The target was the bacterial small ribosomal subunit protein uS5: MSAINPSELDLQEETVIKINRTAKVTSRGKRFRFSALVAIGDAKGHIGIGLGKSNEVISAIQKGKDIARRNIVKIPVINGTVPHKIIGKHGASRVIIKPASPGTGIIAGGGVRAVMEQVGIHNVLTKRYGSKNSSNMVFATLNGLLNLKDAVAIANKRGIRIGEVFS

The starting binder was a 117-residue nanobody: QVQLAESGGGLVQPGGSLRLSCSASGGKSRIYAMGWYRQAPGKQRELVASIAMVGEPPTNYADSVKGRFTISRDNVEKRVYLEMNNLKPEDTAVYYCNALASSGNYWGQGTQVTVSS

Modelled complex:
């Protein structure tokens, strides 16, 4: 995917999915580090994910936001859903993502739901496996979405109409 | 545009307590985090405490205030509090509210805290 200029998109208000605090032991005692997991998208197929880290919460959020904006990708969303089933993986986490008909809604937990909302997927079935770590689940979701094939490409490969891809 | 209003500063004796309050108003931006910074004369502005306004609220404190200061939030009112206990002369400074919002990074006008006998 070629780089996408975020200033050319009508980006929504971002979602801060999770903020975590971790402790690091140094020679001078215990120090806290923060991470902020941020999703941003335009609800029209563009999504960016950023994990910012800092010794201050406010800085971690800003870094996550900046990273997400710099890493926006386009996802082949069609009719408010995904064109086919896919499994996304990251670390010990897996997310199954399946198309769903209009009216189903987003069947997803926490961070996965935030990704779907930001990218503009309104109907989708998901199931999480493995580590429940929010960061891993979100990146597993993104990795799955990145491997989706265009509905036109699927229809051409199978010799069927685009509408039938979703049945 | 977010506007921040601080209150609760004043003059107290060493060992005393104060409670600072900061409210965010204006605009429709989502507030992701709020915090308190302070600046003593001739010194750089430094973080005192911060709290996330989303999810489980991790907090962060400067080493010099740990155990004495407590930050808390009211997400409904978009407000944060700083309870300052066992105040020391070294805590004397102008205390600034800070908010990180979707539309930018915002600062209050500051409230003076003076710890003196």
């Amino acid at each position: 995917m070629s780089a996408i200029n975020p200033s050319e998109l009508d980006l929504q208000e971002e979602t801060v999915i999770k903020i975590n605090r971790t402790a690091k032991v140094t020679s001078r005692g215990k120090r806290f580090r923060f991470s902020a997991l941020v999703a941003i998208g335009d609800a029209k197929g563009h999504i960016g994910i950023g994990l910012g880290k800092s010794n201050e919460v406010i800085s971690a959020i800003q870094k996550g936001k900046d990273i997400a904006r710099r890493n926006i990708v386009k996802i082949p969303v069609i009719n408010g859903t995904v064109p086919h089933k896919i499994i996304g993986k990251h670390g010990a986490s897996r997310v199954i993502i399946k198309p769903a008909s209009p009216g189903t809604g987003i069947i997803a937990g926490g961070g996965v739901r935030a990704v779907m909302e930001q990218v503009g997927i309104h109907n989708v079935l998901t199931k999480r496996y493995g580590s429940k770590n929010s960061s891993n689940m979100v990146f597993a979701t993104l990795n799955g979405l990145l491997n989706l094939k265009d509905a036109v490409a699927i229809a051409n490969k199978r010799g069927i109409r685009i509408g039938e891809v979703f049945s | 545009q977010v506007q921040l209003a601080e209150s609760g500063g004043g003059l107290v004796q060493p060992g005393g307590s104060l409670r600072l309050s900061c409210s965010a108003s204006g605009g429709k931006s989502r507030i992701y985090a709020m915090g308190w910074y302070r600046q003593a004369p001739g010194k750089q502005r430094e973080l005192v405490a911060s709290i996330a306004m989303v999810g489980e609220p991790p907090t962060n404190y400067a080493d010099s205030v740990k155990g004495r200061f407590t930050i808390s939030r009211d997400n409904v009112e978009k407000r944060v509090y700083l309870e300052m206990n066992n105040l020391k002369p070294e805590d004397t400074a102008v205390y600034y509210c800070n908010a990180l919002a979707s539309s930018g990074n915002y600062w209050g006008q500051g409230t003076q805290v003076t710890v003196s006998s």

The site on uS5 combined a helix bearing V57, I58, I61, Q62 and K65 with strand residues V16, I19, R21, R31 and F34. Loops added Q12, E13, E14, N55 and E56, so the surface mixed hydrophobic side chains with polar and charged ones. Numbering runs sequentially along each chain and follows no antibody scheme. Every structure and binding outcome described here was computed, and none was measured.

The starting nanobody could not be placed reliably on the target. With the first mutations, L100Y and S102V in CDR3, predicted binding went down. They introduced an aromatic ring and replaced a hydroxyl-bearing side chain with a branched hydrocarbon, but there were no trustworthy contacts to explain the decline.

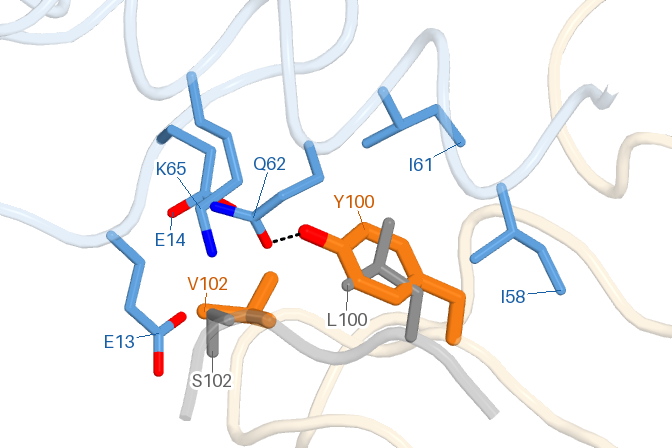
L100Y and S102V are shown with target E13, E14, I58, I61, Q62 and K65, with old side chains gray, new ones orange and target residues blue. The close-ups each come from a single predicted structure, whose polar contacts are dashed; the discussion ignores those that don't recur across predictions.

The S29G, G35S, L100Y variant was also predicted to bind worse than the start. It removed a serine side chain at one end of CDR1, added one at the other and repeated the CDR3 tyrosine. Its placement remained uncertain.

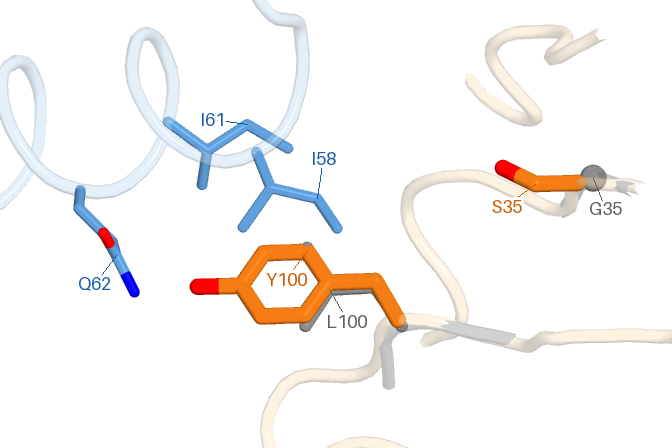
L100Y and G35S are shown on superposed binders beside target I58, I61 and Q62.

Next came R30L in CDR1 with T59Y in CDR2, and the result was modelled as a looser binder than the start. Giving up a positive charge and adding nonpolar surface produced no convincing complex.

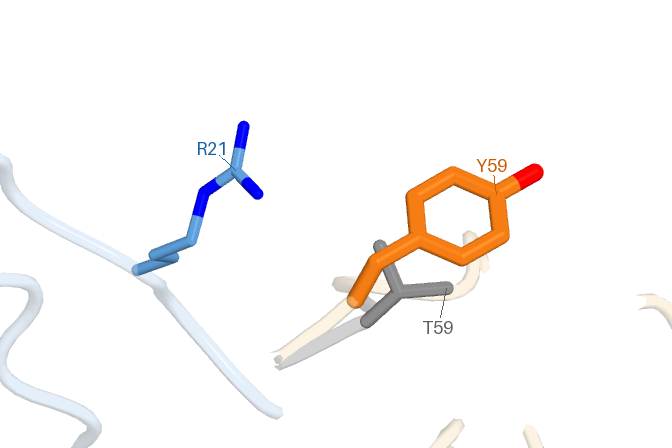
T59Y is shown beside target R21.

Once R30T and G35S were made in CDR1, the nanobody was expected to grip more loosely than the start. Both positions now carried small hydroxyl side chains, again without a defined interface to interpret.

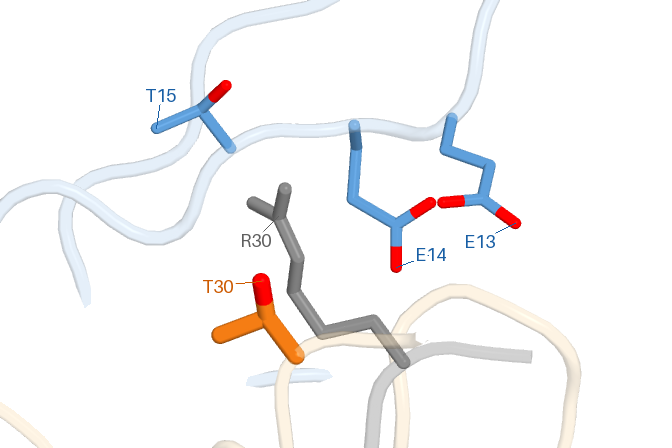
R30T is shown with target E13, E14 and T15.

CDR1 was then altered by S29F and G35R, and the computed grip loosened. Two small residues became bulky, one aromatic and one cationic, but the docking stayed unresolved. The starting sequence was still the best design so far.

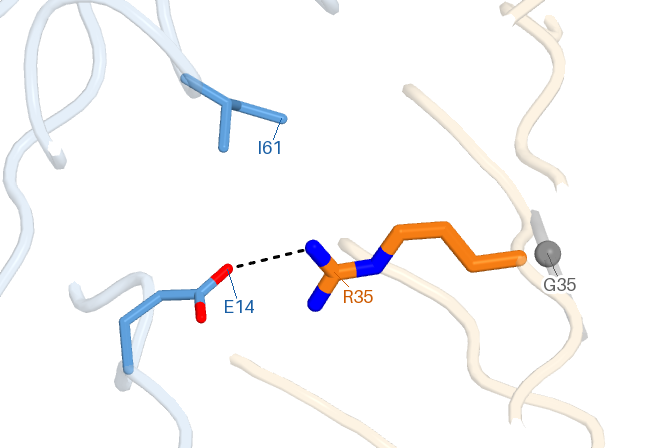
G35R is shown on superposed binders with target E14 and I61.

With Y32Q, S50Q and S102H, one in each CDR, predicted binding went up sharply. A well-defined complex appeared where there had been none. Binder Q32 hydrogen-bonded to target E14 and rested against V16 and I61. Binder Q50 hydrogen-bonded to the backbone of target V57 and lay against V57 and I58, while binder H102 leaned on target E13 and E14 and hydrogen-bonded to the latter. Glutamine plausibly suited this mixed surface because its methylenes can cover hydrophobic groups while its amide reaches a polar partner, and histidine can donate a hydrogen bond to a carboxylate. All three were carried forward, with the credit shared.

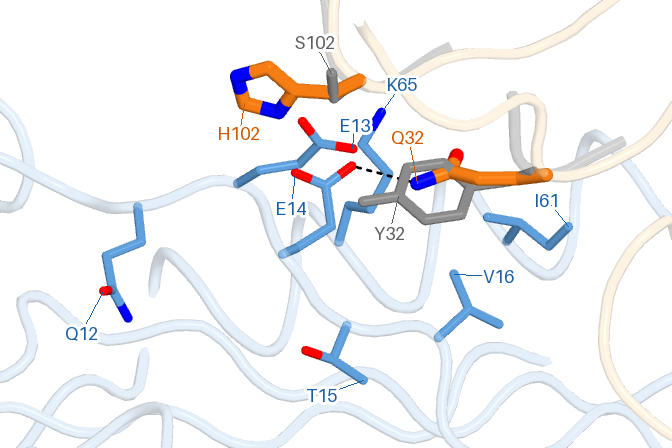
Y32Q and S102H are shown among target residues including E13, E14, V16, I61 and K65.

Built on that design, the S29R, N98H variant was predicted to bind far worse. Binder S29 in CDR1 had only grazed target E13, as N98 in CDR3 had grazed target I58, and both replacements made fuller contact. Elsewhere, however, binder Y37 lost its hydrogen bond to target E56. The added bulk may have disturbed the seating, although these contacts hardly account for so large a drop.

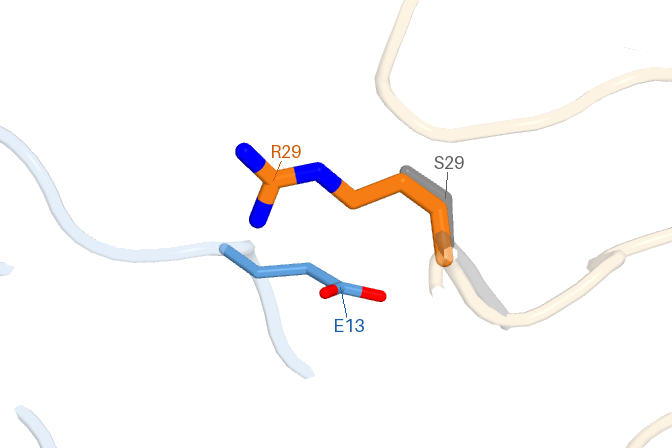
S29R is shown beside target E13.

The single CDR2 mutation A52I gave a much looser binder, by prediction, than the best design so far. The alanine had lightly brushed target I19 and V57, and with isoleucine the complex could no longer be placed reliably. Those neighbours are hydrophobic, so the likely problem was size: there may have been room for little more than a methyl group.

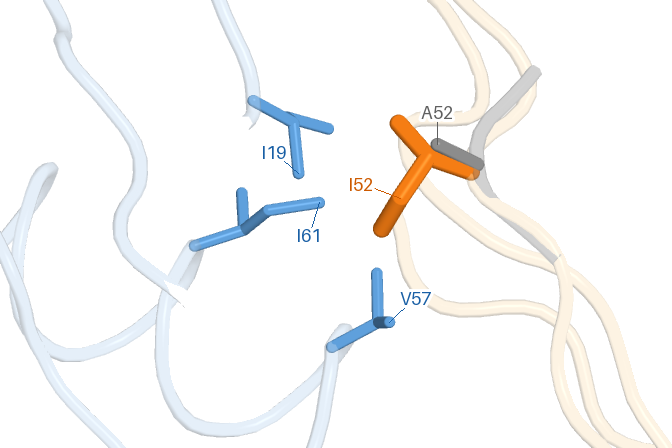
A52I is shown on superposed binders with target I19, V57 and I61.

Once Q32Y, A52P and L100V were made, the modelled grip was far looser than that of the best design so far, and the defined pose disappeared. Restoring tyrosine removed the amide that had bonded to target E14. Proline constrained the CDR2 backbone near target I19 and V57, and valine shortened a CDR3 leucine that had covered target I58, I61 and Q62. Any of the three could have been responsible.

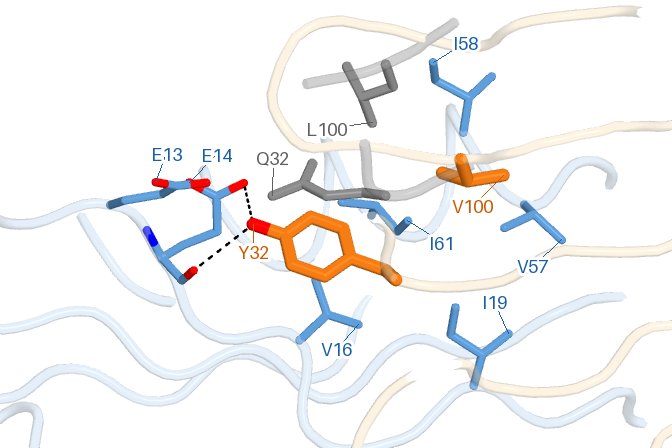
Q32Y and L100V are shown with target E13, E14, V16, I19, V57, I58 and I61.

CDR3 was next altered by A101D and N105Q, which tightened the predicted grip. Binder position 101 kept its backbone hydrogen bond to target K65. Binder N105 had only skimmed target Q62, whereas the longer Q105 settled against target I58. The extra reach may have helped, as might an acid near a lysine, though no salt bridge was seen. Both mutations were kept in the new best design so far.

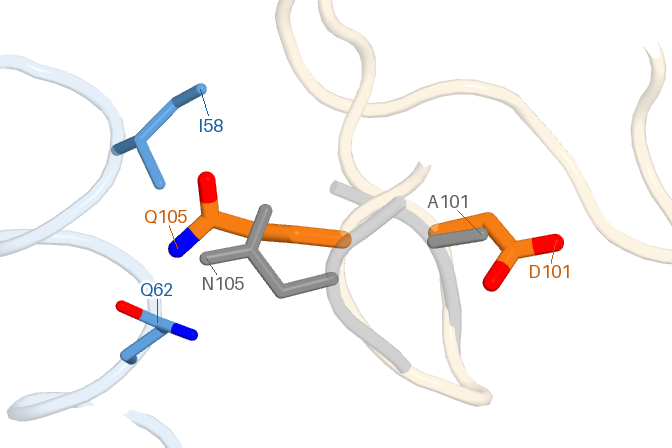
N105Q and A101D are shown with target I58 and Q62.

With Q32L, N98Q and L100F, computed binding fell steeply, and no dependable pose remained. Leucine could not make the hydrogen bonds that binder Q32 by then formed with target E14 and K65. The other two mutations enlarged side chains facing the target helix, where binder N98 had just reached I58 and L100 already lay across I58, I61 and Q62. Lost polar bonds and crowding were both plausible causes.

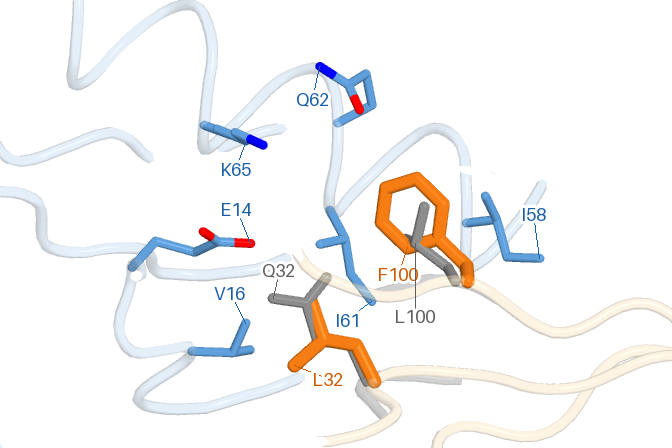
Q32L and L100F are shown with target E14, V16, I58, I61, Q62 and K65.

The Q50N, P58Q variant, changed only in CDR2, was predicted to bind about as well as the best design so far. The shorter N50 still contacted target I58 but lost the bond to the V57 backbone, while binder Q58 lay on target I19 and F34 as proline had. Binder N60 picked up a bond to that same backbone and a contact with target E56. This perhaps offset two further losses, the bond from binder Y37 to target E56 and the contact of binder Q105 with target I58. Neither mutation was kept.

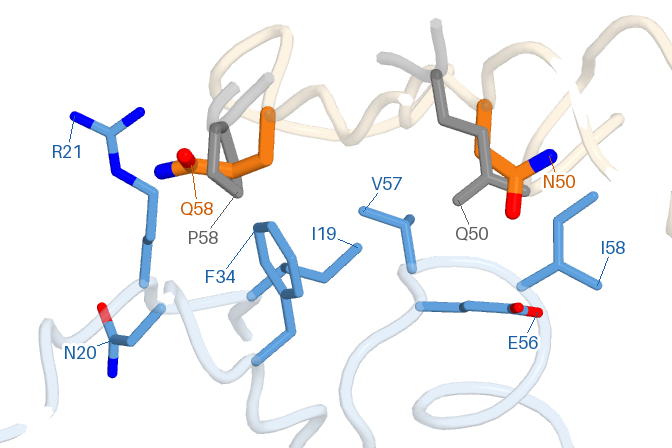
P58Q and Q50N are shown with target I19, N20, R21, F34, E56, V57 and I58.

The combination of S29N, E56P and P58S was modelled as a far looser binder, with no settled placement. Binder S29 had been hydrogen-bonding to target E13, and P58 had covered target I19 and F34. The binder's own E56 had made no consistent contact, but proline there could have reshaped CDR2. The three effects could not be separated.

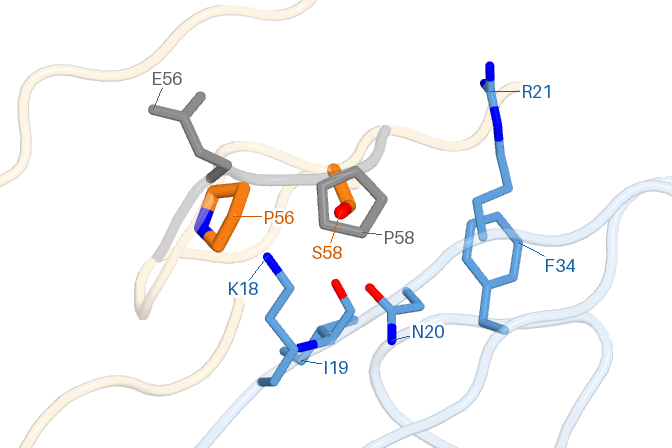
P58S and E56P are shown on superposed binders with target K18, I19, N20, R21 and F34.

Once P58I was made on its own, the nanobody was expected to grip more tightly than the best design so far. Its target partners were still I19 and F34, so the gain presumably came from a larger, branched hydrocarbon fitting that patch better, or from freeing the backbone of the proline ring. The mutation was carried forward.

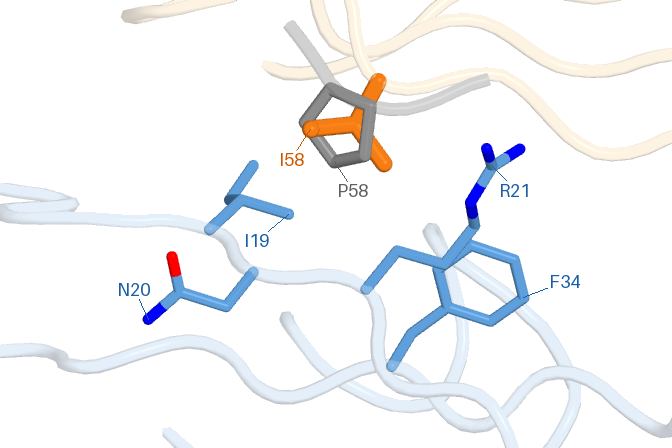
P58I is shown with target I19, N20, R21 and F34.

The same binder position was then altered by I58R, and the predicted grip loosened greatly. The nanobody adopted a different pose, in which the arginine had left target I19 and F34 to lie against E56 and form a salt bridge. The hydrophobic patch had accepted neutral glutamine but apparently did not suit a charge, and the new ion pair did not make up for the change.

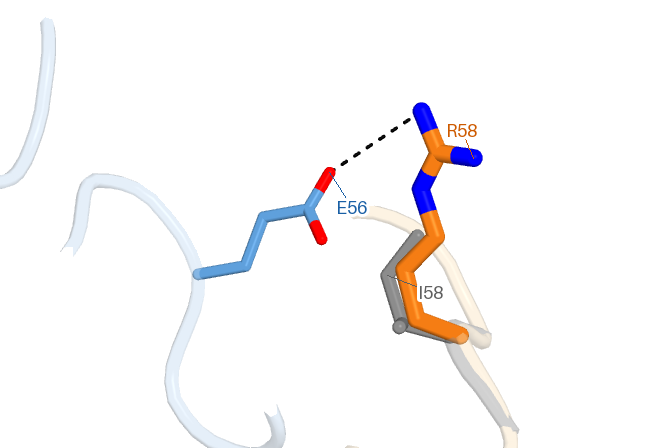
I58R is shown on superposed binders beside target E56.

With D101Y in CDR3, predicted binding stayed about where it was. The backbone hydrogen bond to target K65 gave way to a glancing contact, and binder S29 lost its bond to target E13. This suggested that neither those bonds nor the negative charge was essential. The best design so far kept its aspartate.

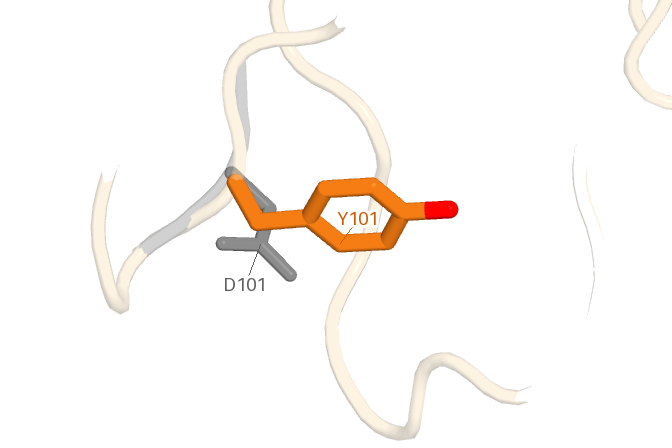
D101Y is shown with no target residue near enough to be drawn.

The best design overall carried Y32Q, S50Q, P58I, A101D, S102H and N105Q. It had a confidently modelled interface and was predicted to bind far better than the start. Its sequence was: QVQLAESGGGLVQPGGSLRLSCSASGGKSRIQAMGWYRQAPGKQRELVAQIAMVGEPITNYADSVKGRFTISRDNVEKRVYLEMNNLKPEDTAVYYCNALDHSGQYWGQGTQVTVSS

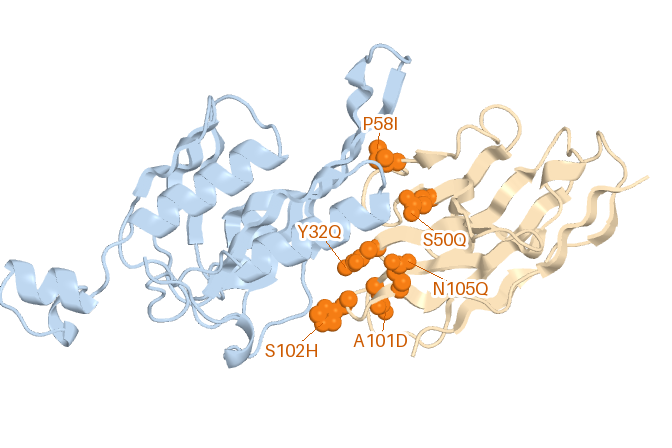
The whole final complex is shown with the target pale blue, the binder pale orange and the side chains that differ from the start as orange spheres.

For this target, the predictions favored covering the hydrophobic helix and strands while offering hydrogen bonds to the nearby polar groups. On the binder, that meant glutamine at 32 to link target E14 and K65 across V16 and I61, histidine at 102 against the acidic E13 and E14, and an amide at 50 beside target V57 and I58, although these three were introduced only as a set. Binder L100 and Q105 covered the target helix around I58. The clearest single gain came from isoleucine at binder position 58, over target I19 and F34, whereas position 101 tolerated either aspartate or tyrosine.

The predictions argued against arginine at binder position 58 and against bulk in place of the small A52. With less certainty, because the mutations came in groups, they also disfavored replacing Q32 or L100, or enlarging S29 or N98. A fuller contact or a new salt bridge was not enough to improve predicted binding, and the later gains came from modest changes against surfaces the binder already covered.